# Minibinder design against bacterial General stress protein 39

Target sequence: MPDQQSLSAKGSTFPPQHQDQQPGFEMLMNPLPIYEDQTEQGSHKLQGKVALITGGDSGIGRAVAIAFAKEGADVAIAYLNEHEDAQLTKQRIEQLGKRSLLLAGDIGEESFCQEIVQRVVDHFSRIDILVNNAGEQHPQQQIEMITSDQLLRTFKTNIFSMFYLTKAVLPYMPIGSSIINTASITAYEGHKTLIDYSSTKGAIVTFTRSLALSLADRGIRVNGVAPGPIWTPLIPASFSASEVAQFGSTTPMKRAGQPVELASTYVYLASASSSYLSGQMLHINGGTIVNG

Starting binder: GLSEEEREYLDRVRRLLELFLARFAESAEDDDDEDDEDGEDEFQYYMKVALQYPKNLGNKRLLPAVEDMLKDFFAEFRRLRRR

Structure prediction before any mutation:
């Protein structure tokens, strides 16, 4: 794990920057998000497992993908169109001695979700871990500015896709499998310019709870992570340069988190170490107190 | 000379452009009518974003270095389009 002094220096204030498209490109961010602890070797906690991770090309998803590979998992990565970021994540997984499969397309479409699950099964024969992590956000100053198209787009990516992928993977998930859903602190606090995004993140919390209850007797655990402000490509792709410069500065730790700081929680939730944990949301947010 | 941080950024831009050109250069058996001229639009977008950080900082050393690199890669991109 990078030490707190190094993390503090990188996250306290960011250079102004903005990217006009989502998803953003991690390689062009400055500083580069810290997605891997180079000193961590893993403990084989996921040996022989196969994970499917949405948004695994960059950001939190990249950090999780690499951490899973360090623990012995093969990793399939679903992503929209950031081919160069995805290729870098795949290359790192292969350097760690594990297999990786890249699956480009729109998880907001159920037919695509069915297709990629079939491709994962054809390639790896199993799916042990599903990480529903992909998300998009489109800030609007007023609710009236959220068009029907934006609303639908955001819901398709952030929450409908989780239904689609869960339905598609379940036939292939054995006893002991794990589903991990990325929510957000905004599910709990709201955010006045992210009304649709935060609503999808609230839906993910309830989806996690309900699905966990539904799948408990099948031996499948379902949990979530509610990150606070994390330095990822979504940030410069959705906020103005001045907003990016202040990102994370108001947390109790007075910095944004880095993707690497989330990864070990996903490993824990995917592994037998959390065998009695289901239906829960883990809050990793730099010290902001959240009830519920 | 460029500082270590500036060289690191320049190296990341180079790596991105190398990966892009490698993907574009692959003779894909893609019979899809999806827009192969999108490659130029995509390259232009990478150029815009890669220049943003040096411009926003007013960095008089890094900005020309990124511009020179982009010119070299644009020339290579055009060769691959079979001008």
């Amino acid at each position: 794990m990078p030490d707190q002094q190094s993390l503090s220096a990188k996250g306290s204030t960011f250079p102004p920057q903005h990217q006009d498209q989502q998803p953003g490109f991690e390689m062009l961010m400055n500083p580069l998000p810290i997605y891997e602890d180079q000193t961590e070797q893993g403990s084989h906690k996921l040996q022989g497992k196969v994970a499917l991770i949405t948004g695994g090309d960059s950001g939190i998803g990249r950090a999780v993908a690499i951490a899973f590979a360090k623990e012995g998992a093969d990793v399939a990565i679903a992503y929209l169109n950031e081919h160069e970021d995805a290729q870098l994540t795949k290359q790192r997984i292969e350097q760690l001695g594990k297999r990786s499969l890249l699956l480009a397309g729109d998880i907001g479409e159920e037919s695509f979700c069915q297709e990629i699950v079939q491709r994962v099964v054809d390639h790896f024969s199993r799916i042990d871990i599903l990480v529903n992590n992909a998300g998009e956000q489109h800030p609007q100053q007023q609710i009236e500015m959220i068009t029907s198209d934006q609303l639908l787009r955001t819901f398709k990516t952030n929450i409908f896709s989780m239904f689609y992928l869960t339905k598609a993977v379940l036939p292939y998930m054995p006893i002991g499998s794990s589903i991990i859903n990325t929510a957000s602190i905004t599910a709990y606090e709201g955010h006045k310019t992210l009304i649709d995004y935060s609503s999808t993140k609230g839906a993910i919390v309830t989806f996690t709870r309900s699905l966990a209850l539904s799948l408990a007797d099948r031996g499948i655990r379902v949990n979530g992570v509610a990150p606070g402000p994390i330095w990822t490509p979504l940030i410069p792709a959705s906020f103005s340069a001045s907003e990016v410069a202040q990102f994370g500065s108001t947390t109790p730790m007075k910095r944004a988190g880095q993707p690497v700081e989330l990864a070990s929680t996903y490993v824990y939730l995917a592994s037998a170490s959390s065998s009695y944990l289901s239906g829960q949301m883990l809050h990793i947010n730099g010290g902001t107190i959240v009830n519920g | 000379g460029l500082s270590e941080e500036e060289r690191e950024y320049l190296d990341r831009v180079r790596r991105l452009l190398e990966l892009f050109l490698a993907r574009f250069a692959e003779s894909a058996e893609d019979d899809d009518d999806e827009d192969d001229e999108d490659g130029e639009d995509e390259f232009q977008y990478y150029m815009k974003v890669a220049l943003q950080y040096p411009k926003n900082l007013g960095n008089k050393r890094l900005l020309p270095a990124v511009e020179d690199m982009l010119k070299d890669f644009f020339a290579e991109f055009r060769r691959l389009r079979r001008r």

All structures and binding effects here are model predictions, not experimental findings.

## L16K/Y46F/A50Q

The L16K/Y46F/A50Q candidate's predicted affinity sinks far below that of the starting design, which remains the template. No reliable complex emerges. In the template, binder L16 lies against target M27, L28 and E84, and binder Y46 hydrogen-bonds to that glutamate. Lysine brings charge to a largely hydrophobic patch and phenylalanine lacks the bonding hydroxyl, so either could contribute.

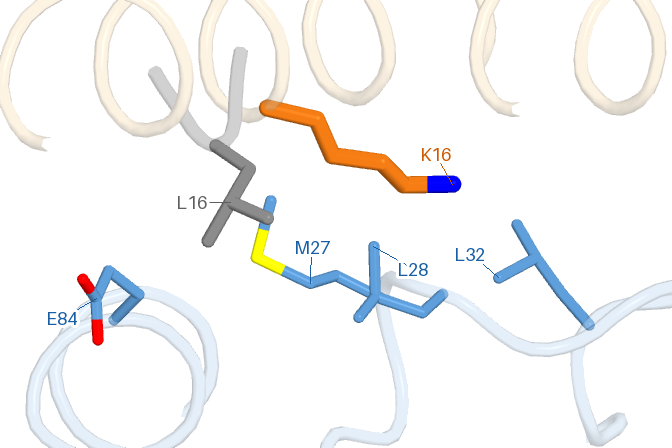
L16K beside target M27, L28, L32 and E84, with the old side chain gray, the new one orange and target residues blue. In every panel, a dashed line is a polar contact in that particular model; the description keeps to bonds found in a majority of the models.

## F20N/A50L/Q52R

If tested, F20N/A50L/Q52R is expected to come out far behind the template. Its placement is uncertain. Asparagine may forfeit the packing of binder F20 against target E84, while leucine may crowd target L28, which binder A50 only grazes.

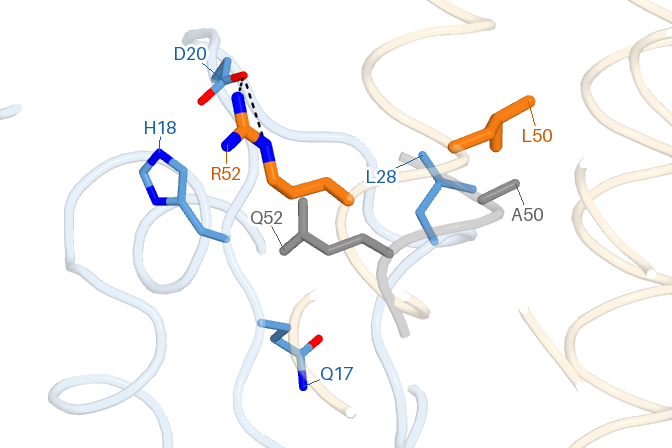
Q52R and A50L with target Q17, H18, D20 and L28.

## Y46A/V49T

The Y46A/V49T candidate is modelled to engage the target more strongly than the template, and replaces it. Binder A46 keeps contact with target F25 but gives up the hydrogen bond to target E84. Binder T49 adds target F25 to valine's partners, Q19 and L28. Binder Q52 moves its hydrogen bond from the target's H18 backbone to its D20, and binder E42 no longer sits near the like-charged target E84. Removing the bulky tyrosine may let helix 2 settle better, though neither change is isolated.

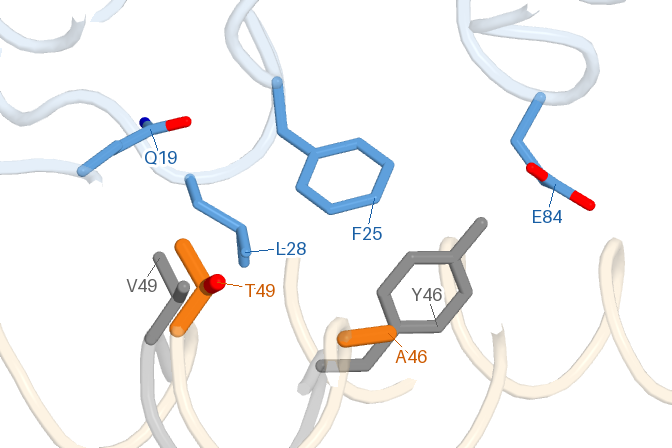
V49T and Y46A with target Q19, F25, L28 and E84.

## D38E/N56Y

Given D38E/N56Y, the candidate is expected to fall far short of the template in binding. It has no dependable pose. Binder D38 has no steady target partner, and binder N56 only skims target P16, Q17, H18 and A241, so the old contacts explain little.

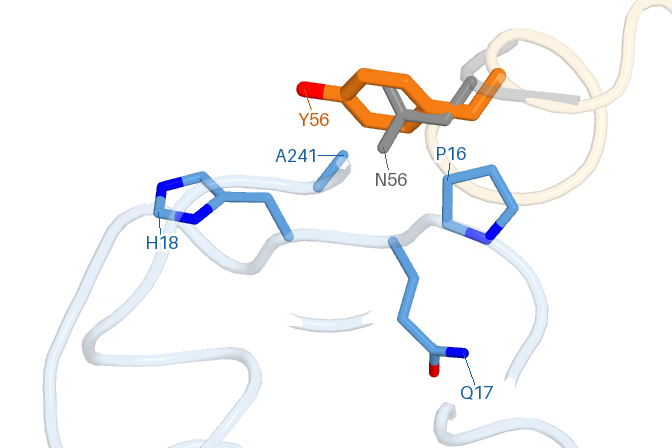
N56Y with target P16, Q17, H18 and A241.

## Y9F/D38E

The predicted effect of Y9F/D38E on binding, judged against the template, is a reduction. Binder F9 rests on target L28 as tyrosine does, and binder E38, like aspartate, finds no lasting partner. These contacts do not explain the loss.

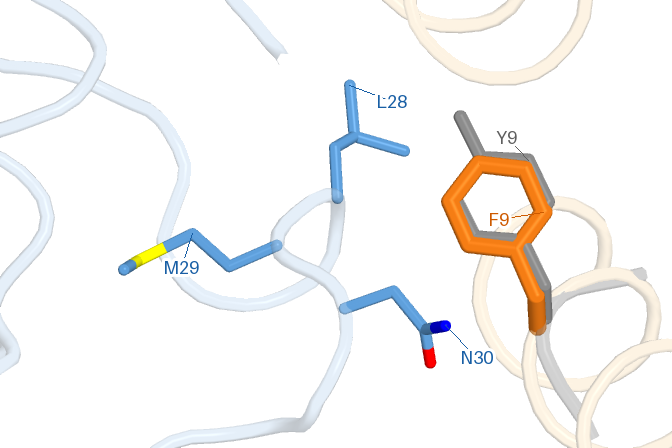
Y9F with target L28, M29 and N30.

## A50D/Q52P/L57A

With A50D/Q52P/L57A, computed affinity drops far below the template's. No trustworthy pose results. Aspartate puts a charge where binder A50 meets the hydrophobic target L28. Proline cannot keep binder Q52's hydrogen bond to target D20 and may also distort helix 2.

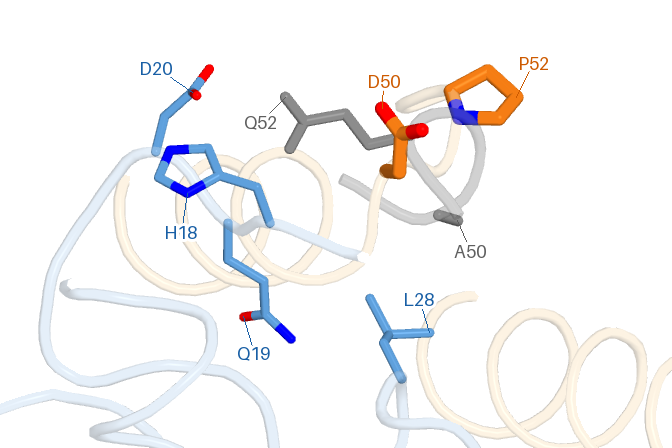
Q52P and A50D, laid onto the template's pose, with target H18, Q19, D20 and L28.

## L19F/T49D/Q52L

In a test, L19F/T49D/Q52L is predicted to finish far behind the template. The complex is unresolved. Binder T49 nestles among target Q19, F25 and L28, probably a costly place to bury a carboxylate. Leucine at binder position 52 cannot hydrogen-bond to target D20, and binder F19 may fit target M27, E84 and L88 poorly.

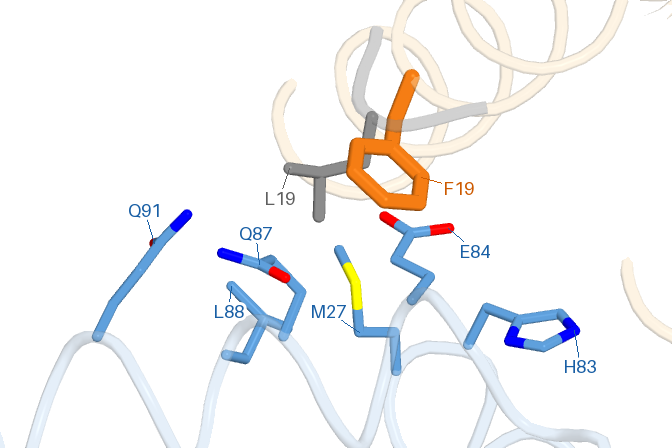
L19F with target M27, H83, E84, Q87, L88 and Q91.

## L19M/N56Y

The L19M/N56Y candidate is modelled to bind less strongly than the template. Binder M19 keeps target E84 and L88 but trades M27 for Q87, while binder Y56 settles against target P16, Q17 and A241. Binder F20 gains target F25 as binder L16 loses it, and binder R12 stops packing against target M27. These losses along helix 1 may outweigh the gains.

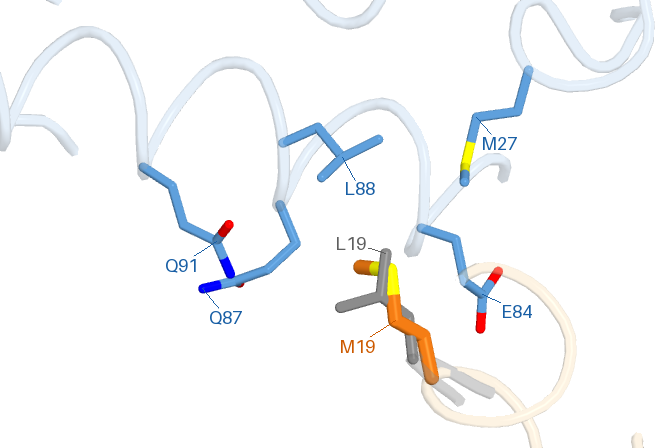
L19M with target M27, E84, Q87, L88 and Q91.

## E5S/L19M/Q52K

Given E5S/L19M/Q52K, the candidate is expected to surpass the template in binding, and it becomes the new template. Binder S5 hydrogen-bonds to target N30, where glutamate has no steady contact. The flexible binder M19 reaches target Q87, this time keeping M27. Binder K52 replaces a hydrogen bond to target D20 with a salt bridge and leans on target H18. Any of these could contribute.

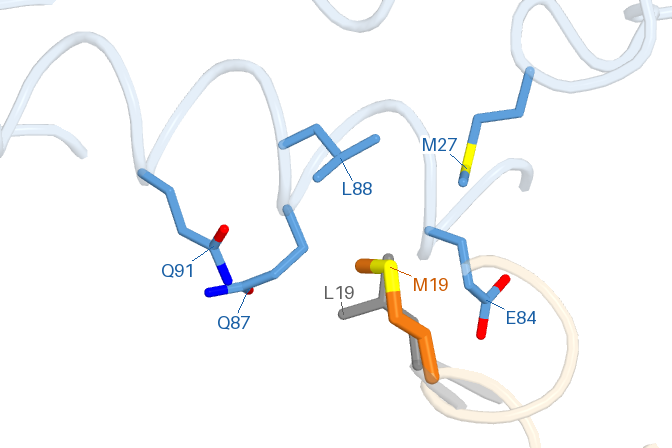
L19M with target M27, E84, Q87, L88 and Q91.

## Y9F/V13A/F20M

The computed effect of Y9F/V13A/F20M on binding is an improvement over the template, and all three changes carry forward. Binder F9 now meets target N30 as well as L28. Binder A13 still only brushes target L28, and binder M20 keeps contact with target E84. Binder L57 gains target P16, suggesting a subtly better overall fit that cannot be credited to one change.

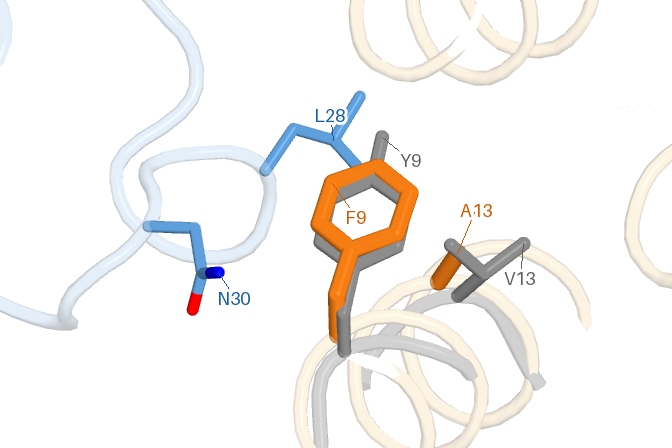
Y9F and V13A with target L28 and N30.

## R15L/D35A/E42D

The R15L/D35A/E42D candidate's predicted affinity stays about level with the template's, and the changes are not kept. Binder L15 covers target M27 as arginine does, suggesting that this contact needs no charge. Binder position 35 stays out of steady contact. Shortening binder E42 removes a close like-charge pairing with target E84, without evident net benefit.

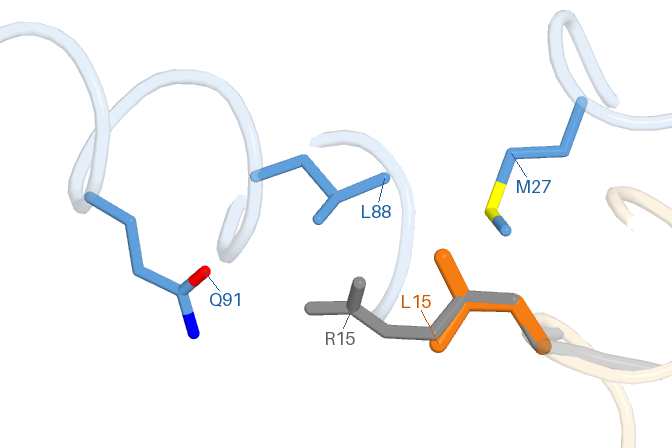
R15L with target M27, L88 and Q91.

## L16D/R23G/A46I

If tested, L16D/R23G/A46I is expected to trail the template badly. It cannot be placed reliably. Binder L16 sits among target F25, M27, L28 and E84, where aspartate would face both hydrophobic neighbors and a like charge. Glycine removes binder R23's salt bridge to target E84, and binder I46 may crowd target F25.

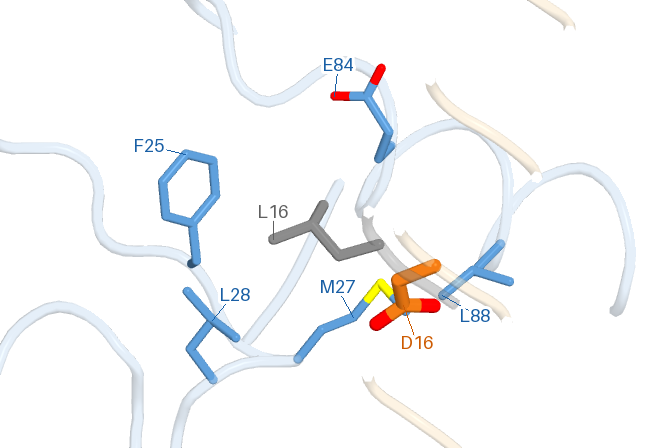
L16D, laid onto the template's pose, with target F25, M27, L28, E84 and L88.

## Y45E/N56Y

The Y45E/N56Y candidate is modelled to engage the target far more weakly than the template. Binder Y45 hydrogen-bonds to the target's D20 and Q21 backbone and lies against its Q21 and F25. Glutamate loses all this and probably repels target D20. Binder Y56 makes fuller contact than asparagine, but binder A50 loses target L28 and binder K52 loses target H18.

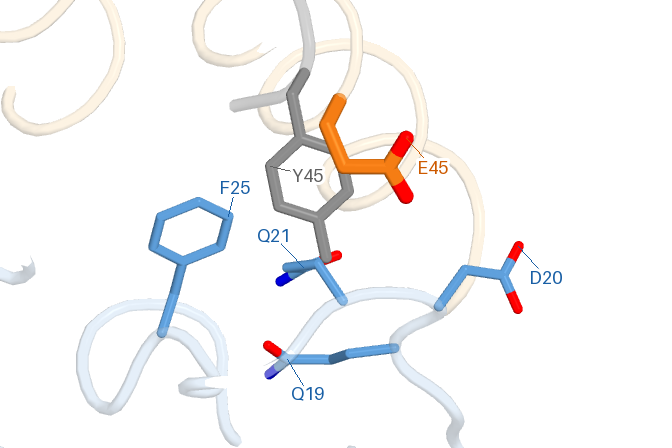
Y45E with target Q19, D20, Q21 and F25.

## L17A/D38E

Given L17A/D38E, binding is expected to fall far short of the template's. Neither position steadily contacts the target, yet binder F9 loses its packing and R12 its hydrogen bond with target N30, and binder Y45 loses its bond to target D20. Binder A50 and L51 gain target F25 and L28, respectively. The effect looks indirect, perhaps because L17 supports the binder's own fold.

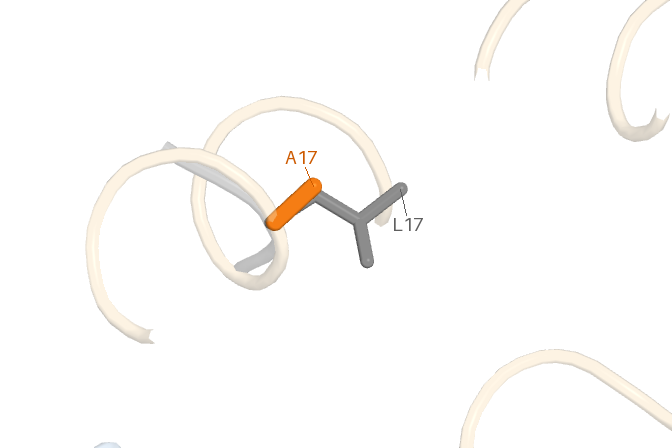
L17A, with no target residue near enough to draw.

## D38E/M47R/N56Y

The predicted effect of D38E/M47R/N56Y on binding is a large reduction from the template. Of these positions, only binder Y56 steadily meets the target, at P16, Q17, H18 and A241. Binder M20 gains target F25, but binder A50 and K52 lose target L28 and H18, as with Y45E/N56Y. The shared tyrosine may displace helix 2.

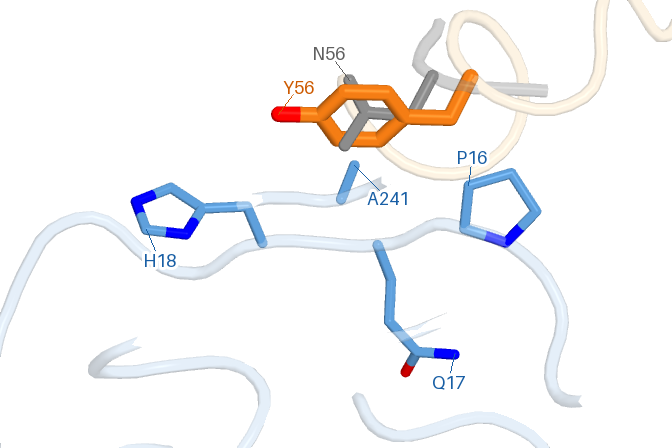
N56Y with target P16, Q17, H18 and A241.

## Y45E/N56Y/N59D

With Y45E/N56Y/N59D, computed affinity falls far below the template's. No convincing complex forms. Losing binder Y45's backbone hydrogen bonds and placing an acid near target D20 are plausible causes. Binder N59, in a loop, has no steady target contact to lose.

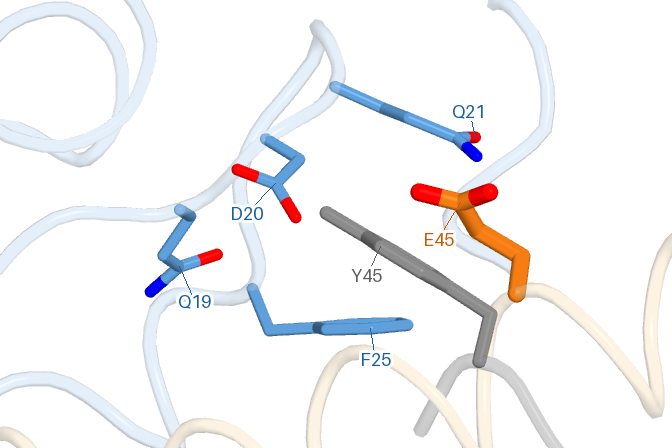
Y45E, laid onto the template's pose, with target Q19, D20, Q21 and F25.

## A46M/K52N

In a test, A46M/K52N is predicted to come out behind the template. Binder M46 still touches target F25. Binder N52 hydrogen-bonds to the target's H18 backbone but gives up the salt bridge to its D20, possibly a poor trade. Binder N56 gains target P16, while binder L16 loses target F25 and binder L57 loses target P15 and P16.

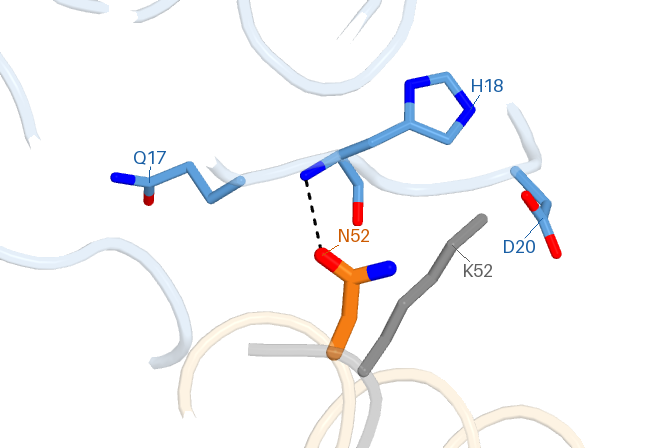
K52N with target Q17, H18 and D20.

## E5S/Y9F/V13A/L19M/F20M/Y46A/V49T/Q52K

The best design overall carries these changes. It has a confidently modelled interface and is predicted to bind far better than the start.

Final binder: GLSESEREFLDRARRLLEMMLARFAESAEDDDDEDDEDGEDEFQYAMKTALKYPKNLGNKRLLPAVEDMLKDFFAEFRRLRRR

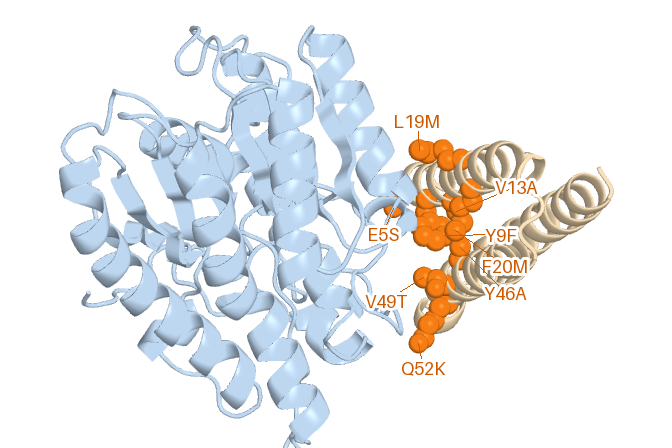
The whole final complex, with the target pale blue, the binder pale orange and side chains that differ from the start as orange spheres.

On binder helix 1, the predictions favor hydrophobic F9, L16, M19 and M20 across target F25, M27, L28, E84 and L88. Polar groups flank them: binder S5 and R12 hydrogen-bond to target N30, the arginine also bonds to the target's M27 and M29 backbone, and binder R23 pairs with target E84.

On helix 2, they favor binder Y45 at the target's D20 and Q21 backbone, small residues at binder 46, 49 and 50 against target F25 and L28, and binder K52 opposite target D20. Binder Y53 and L57 cover target P15, with the tyrosine also bonding to target N30.

The predictions disfavor charge at binder 16, acids at 45, 49 or 50, bulk at 46 or 50, and proline or glycine at the helical contact sites tried. N56Y, D38E and L17A appear only in candidates predicted to bind worse. Every candidate combines changes, so each single-position preference remains an inference.